The target is 2,5-diketo-D-gluconic acid reductase A.

Target sequence: MTHNQPGKEGTWHVLEEFAKDGRARSIGVSNFQPPHLERLLKESDTVPSVNQIEVHPYFTNEEVRAYGREHGIATEAWSPIAKGRVLDDPVVTRIADAVGRFPAQVVLRWHIQRGDIVFPKSVSPERVRSNFELFDFELTDSDMEAISALDRGEPGRTGPNPDTFDRIPS

Starting minibinder: GPEDDFHYRVAPPDADPARLPPPPPREGDPGPYFRFFFRAADGRQVLLSLPVRPEPLSDEARRELNRVLREFGLPPLRPR

Modelled complex:
Amino acid sequence: MTHNQPGKEGTWHVLEEFAKDGRARSIGVSNFQPPHLERLLKESDTVPSVNQIEVHPYFTNEEVRAYGREHGIATEAWSPIAKGRVLDDPVVTRIADAVGRFPAQVVLRWHIQRGDIVFPKSVSPERVRSNFELFDFELTDSDMEAISALDRGEPGRTGPNPDTFDRIPS
Amino acid sequence: GPEDDFHYRVAPPDADPARLPPPPPREGDPGPYFRFFFRAADGRQVLLSLPVRPEPLSDEARRELNRVLREFGLPPLRPR
Repeated sequence: MTHNQPGKEGTWHVLEEFAKDGRARSIGVSNFQPPHLERLLKESDTVPSVNQIEVHPYFTNEEVRAYGREHGIATEAWSPIAKGRVLDDPVVTRIADAVGRFPAQVVLRWHIQRGDIVFPKSVSPERVRSNFELFDFELTDSDMEAISALDRGEPGRTGPNPDTFDRIPS
Repeated sequence: GPEDDFHYRVAPPDADPARLPPPPPREGDPGPYFRFFFRAADGRQVLLSLPVRPEPLSDEARRELNRVLREFGLPPLRPR
């Protein structure tokens, strides 16, 4: 009965209730793929402020990012440094040496220059200060292109592909 | 149980909401999730992560979610 109205099935009903009466100050999503975003936009009057997805140089996730950008949905990156795997990449280290920054700063600056939101997850005071110094240097267009070219598509994921879980009824 | 149906995190009233980490996904489960930001009646900030699922919340999960909402002075979910 309710599967013909996807905004009312399962936990979507909770979203509809919270959005309708305004009790939430903001509403976001995580790990929504373009079909999930399309469904949300068509079946509710809510545009989520953010979609948190895996994004890093080995998996740039441009399809989902581009969909969000087209609809006014910000991208927030999780695993923004690929659990550290990108920090030893020769492209990243060469750029870091040239600009006088740590590899993590280069990768986080790349996210910022792409227009994405990142939250550094370091607990050390030095790493927190390091990540906080992201706005006093810029990567050139050539640097940005070189880092983006590290993209491996789906094999670059550090976490599971959300499409492999049956979370929304077909 | 109810902990499989949602997670939440509480921050003090003066914490910068832009610096609040989202609740983590369930181990090995990247979502998809809905994320809700509430401001409690006493000013505390609540971030709630709710998995997108085809099955409705169980009665137990609804009661637990309503208990959390009530703790923070927020209206409960309407009855089914």

All structures and changes in binding described here are predictions, not measurements.

What does A18L/F36Y/P54Y/L57R do to the starting design, our first parent? It is predicted to be severely damaging and is dropped. In the parent, binder Phe36 sits on the second strand, against the target's Leu15, Phe18 and Ile27. Tyrosine may bring an unwelcome hydroxyl into that oily patch. But the loop changes also replace binder Pro54 and Leu57, which meet target Gly10 and Thr11, and the variant cannot be placed reliably enough to tell these effects apart.

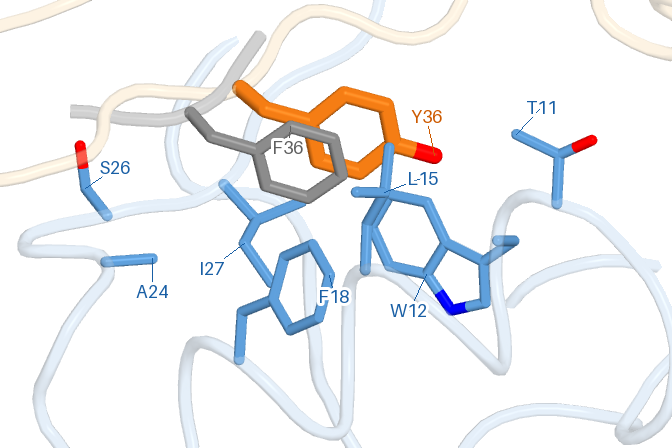
F36Y near target Leu15, Phe18 and Ile27, with the old side chain in gray, the new one in orange and target residues in blue. Each close-up shows one of several predicted models, with close polar atoms joined by dashes; the description keeps to bonds found in a majority of the models.

How does P21R/Y33K fare? It is predicted to be tolerated, with no clear gain, so the parent stays. The binder's new loop residue Arg21 reaches target Phe119, where proline had no consistent partner. On the second strand, Lys33 keeps tyrosine's hydrogen bond to target Ser30. That bond joins the two backbones, which may be why the side chain can be exchanged.

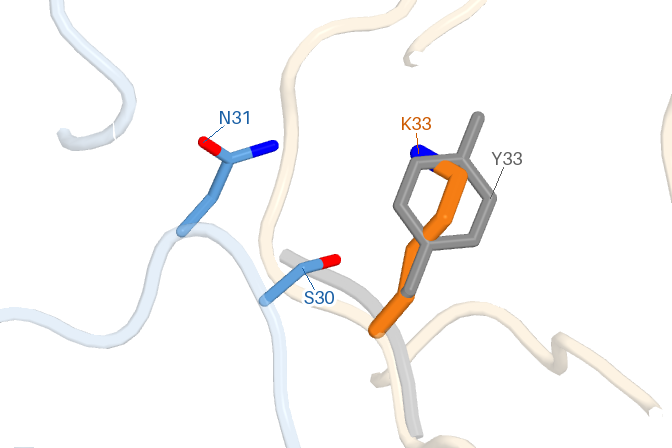
Y33K beside target Ser30 and Asn31.

What about two changes in one loop, R19D/P21R? This variant is predicted to be tolerated, about level with the parent, and is not kept. Binder position 19 gives up glancing contacts with target Phe119 and Phe132, while Arg21 lies against Phe119 and forms a salt bridge with target Glu76. Binder Pro24 and Pro25 also meet target Trp78. The added contacts bring no evident benefit.

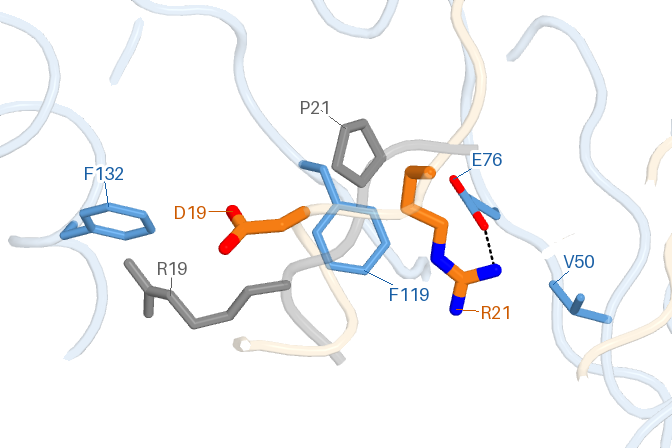
R19D/P21R with target Glu76, Phe119 and Phe132.

What happens with R35H/F36L/P51S, on the second and third strands? The combination is predicted to be strongly damaging and is discarded. Binder Arg35 normally pairs with target Glu76, which the shorter, mostly neutral histidine may fail to do. Leucine at 36 probably fills less of the space by target Leu15 and Ile27, and serine may loosen the backbone where binder Pro51 bonds to target Thr11. Without a dependable model of the complex, these remain inferences.

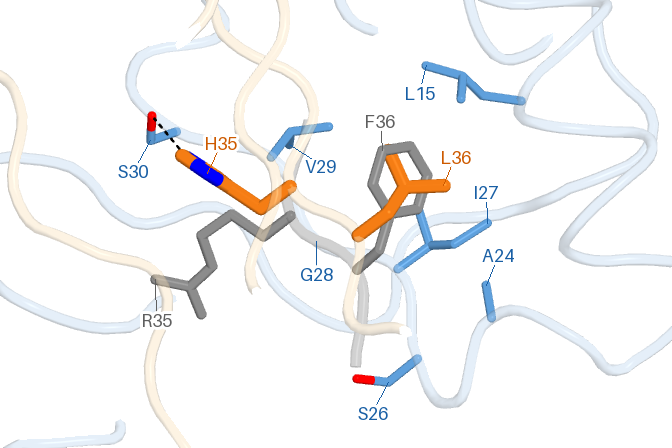
R35H/F36L near target Leu15, Ile27 and Gly28.

And P22S/F36L/V52I? This is also predicted to be highly damaging, leaving the binder's placement uncertain and the parent in place. In the parent's loops, Pro22 rests on target Gln52, and Val52 meets target Trp12, Phe32 and Ile168. Every variant that replaces binder Phe36 has fared badly, suggesting that its ring matters, although none changes it alone.

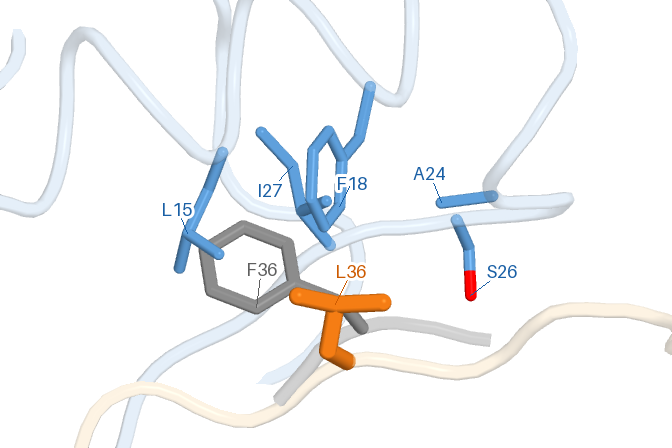
F36L facing target Leu15, Phe18 and Ile27.

Where does D29F/F34L/P76D lead? It is predicted to be very damaging and is set aside, with no trustworthy bound arrangement. The parent's Phe34, on the second strand, nestles among target Trp12, Leu15 and Phe32, where leucine may be a poor substitute for an aromatic ring. The loop changes also remove binder Asp29's salt bridge to target Arg167 and replace Pro76, whose backbone bonds to target Arg23.

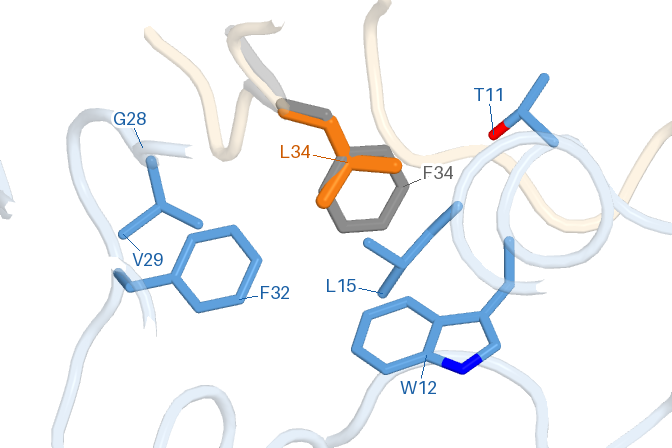
F34L among target Trp12, Leu15 and Phe32.

How does the binder respond to P30I/P51S/R53S/L69S? The set is predicted to be severely damaging, so the parent stands. Its loop residue Pro30 lies against target Asn31, Pro160 and Phe165, its Pro51 and Arg53 hydrogen-bond to target Thr11, and its helical Leu69 touches target Phe18. Losing two prolines and a leucine could cost both rigidity and hydrophobic contact, but there is no reliable structure of the variant to check.

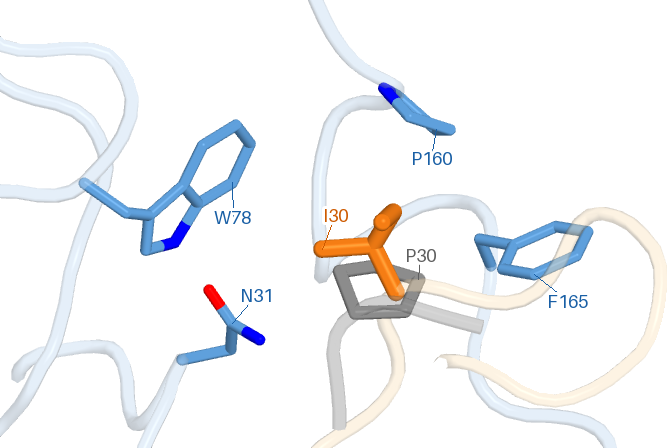
P30I near target Asn31, Pro160 and Phe165.

What if phenylalanine and leucine trade places, as in F34L/L50F? The swap is predicted to be strongly damaging and is rejected, with no clear binding position. Binder position 34 loses its ring beside target Trp12 and Phe32, while position 50, on the third strand, gains bulk beside target Thr11 and Val14. The composition is unchanged, so shape probably matters here more than overall greasiness.

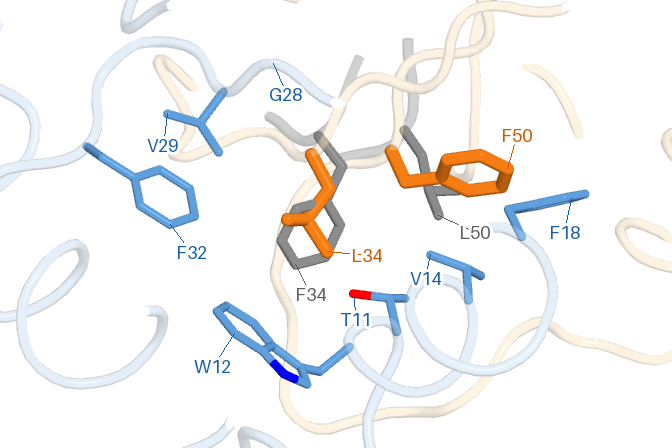
F34L/L50F with target Thr11, Trp12, Val14 and Phe32.

What comes of R19D/Y33K/L50M? It is predicted to be advantageous and becomes the parent. Binder Met50 touches the same target residues as leucine, Thr11 and Val14, and its flexible, unbranched chain may fit them more comfortably. Binder Lys33 retains the backbone bond to target Ser30, Asp19 has no regular partner, and Pro25 gains target Trp78. R19D and Y33K each appeared in neutral variants, which points toward methionine, though a combined effect is possible.

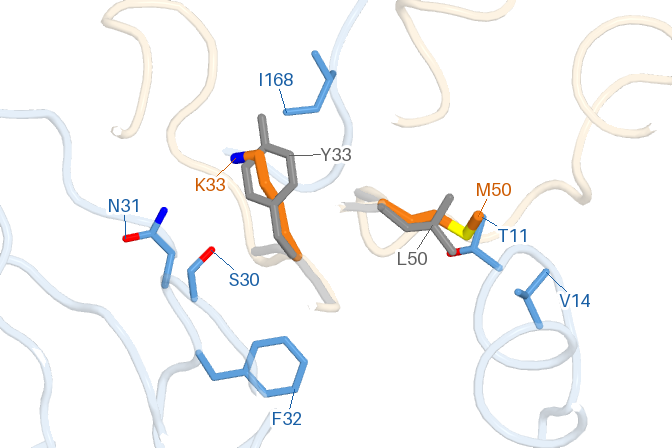
Y33K/L50M near target Thr11, Val14 and Ser30.

How does this parent take D29F/P30E/F34L/R53E? The changes are predicted to be very damaging and are not carried forward. Binder Asp29 has no stable contact to lose here, but Pro30 still meets target Pro160 and Phe165, and Arg53 bonds to target Thr11. The complex is too uncertain to interpret, although losing binder Phe34's ring beside target Trp12 is a recurring suspect.

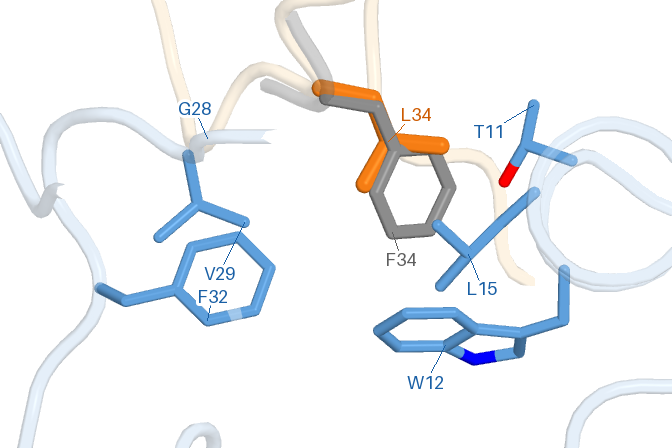
F34L beside target Thr11, Trp12, Leu15 and Phe32.

What is the effect of P21R/P54D? These loop changes are predicted to be advantageous, and both are kept. Binder Arg21 turns a faint contact with target Phe119 into a fuller one and forms a salt bridge with target Glu76. Binder Asp54 pairs with target Arg39, in place of proline's backbone bond to target Gly10. Both new charges find opposite partners. Since earlier variants with P21R were neutral, Asp54 or the changed background may make the difference.

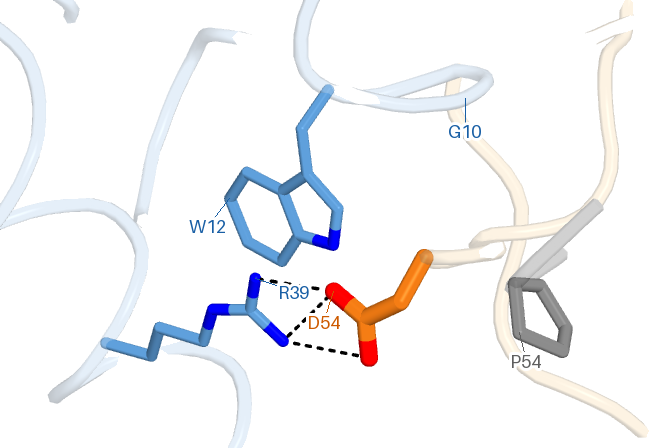
P54D with target Gly10, Trp12 and Arg39.

What does R35F/F37V do on the second strand? The pair is predicted to be advantageous and joins the parent. Binder Arg35 had already lost its salt bridge to target Glu76, now paired with binder Arg21. Phe35 lies across target Gly28 and Val29 and extends to Ser30, so a flat ring may cover this strand better. Binder Val37 gives up side-chain contact with target Arg25 but preserves the backbone bonds to Arg25 and Ser26. Neither change can be credited alone.

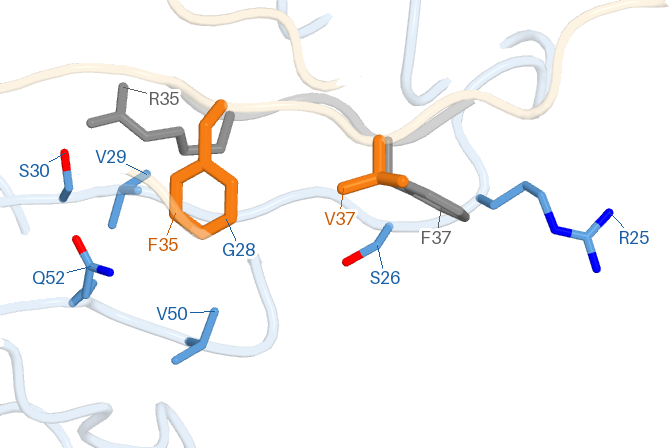
R35F/F37V along target Arg25, Ser26, Gly28, Val29 and Ser30.

How about G28D/S49I/E71R/F72L, spread over a loop, the third strand and the helix? This variant is predicted to be advantageous and takes over as parent. None of these positions consistently touches the target, before or after. Elsewhere, binder Glu27 and Pro30 gain contact with target Pro160, and Phe35 reaches target Val50. The changes may adjust the binder's own shape, but the contacts offer no direct explanation.

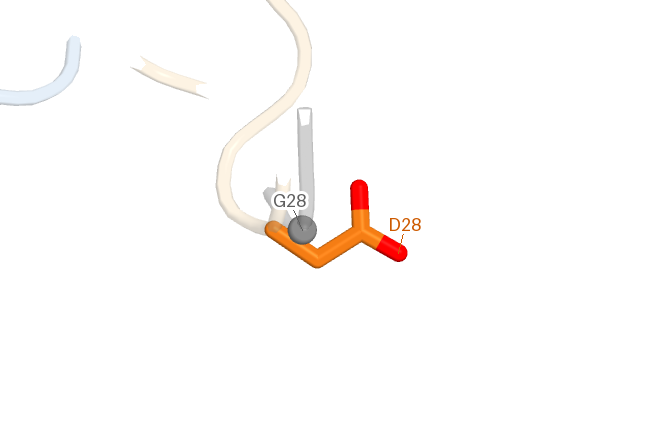
G28D, with no target residue near enough to be shown.

What follows from F35R/M50E/P51N? These strand changes are predicted to be highly damaging and are dropped, with no convincing bound structure. Binder position 35 loses the ring that covers target Gly28 through Ser30, and Glu50 puts a charge where methionine met target Thr11 and Val14. Burying that charge is probably costly, and replacing binder Pro51 could disturb its backbone bond to Thr11.

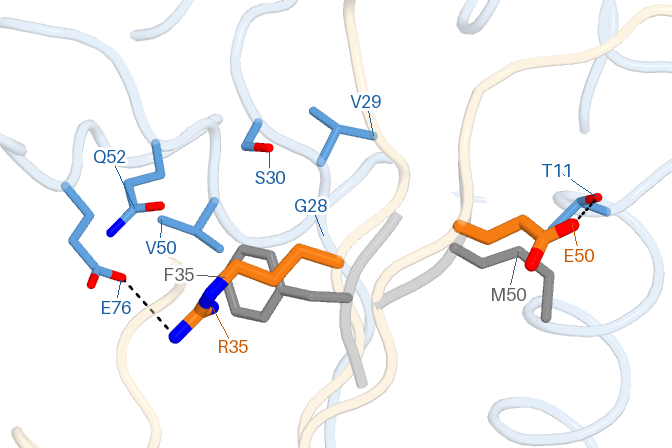
F35R/M50E near target Thr11, Gly28, Val29 and Glu76.

Does E27P/L74I make a difference? The two loop changes are predicted to be tolerated, without improving on the parent, which is retained. Binder Pro27 only grazes target Pro160, where glutamate made fuller contact, and Ile74 just brushes target Arg23. Binder Arg78 gains a salt bridge to target Asp21 but also approaches the positive Arg23, so gains and losses may cancel.

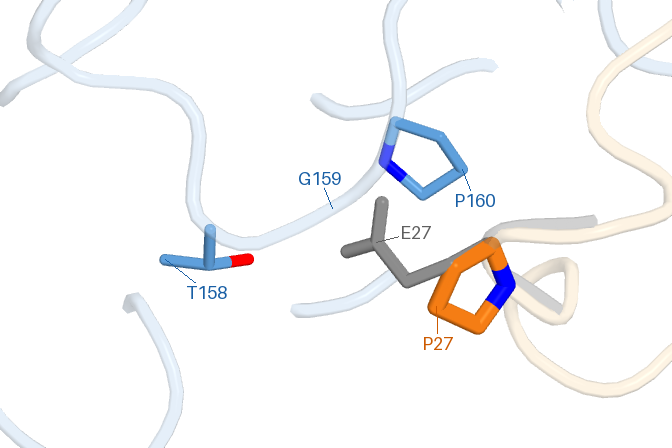
E27P beside target Thr158, Gly159 and Pro160.

The best design overall combines R19D/Y33K/L50M, P21R/P54D, R35F/F37V and G28D/S49I/E71R/F72L. It is predicted to be a large improvement on the start, with a confidently modelled interface.

Final sequence: GPEDDFHYRVAPPDADPADLRPPPPREDDPGPKFFFVFRAADGRQVLLIMPVRDEPLSDEARRELNRVLRRLGLPPLRPR

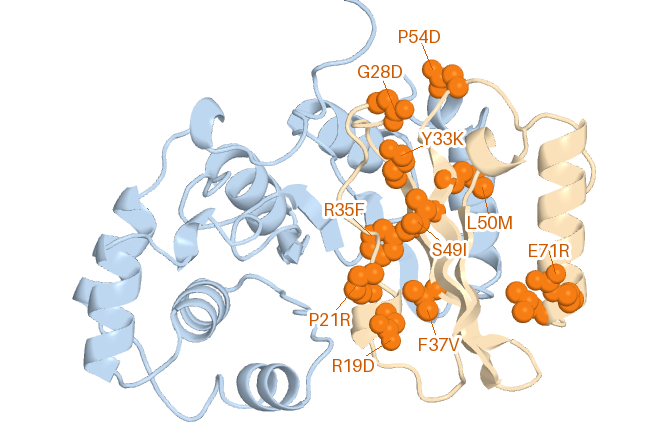
The final complex, with the target in pale blue, the binder in pale orange and side chains that differ from the start as orange spheres.

For this target, the predictions favor a binder strand that pairs with the target's own, with backbone bonds from binder positions 33, 35 and 37 to target Ser30, Gly28, Ser26 and Arg25. Those bonds survive side-chain changes, and the best design uses lysine, phenylalanine and valine. Between them, binder Phe34 and Phe36 appear to anchor the interface in the hydrophobic surface of target Trp12, Leu15, Phe18 and Phe32, supported by binder Phe38, Val52, Leu69 and Leu77.

Around that core, the predictions favor a flexible nonpolar side chain at binder position 50, with Pro51 and Arg53 holding backbone bonds to target Thr11. At the edges they favor complementary charges, with binder Arg21 facing target Glu76 and binder Asp54 facing target Arg39. The changes to avoid are replacing either anchoring phenylalanine, putting a ring or a charge at position 50, and removing binder Pro30 or Pro51. Each appears only in variants predicted to be strongly damaging, though always alongside other changes.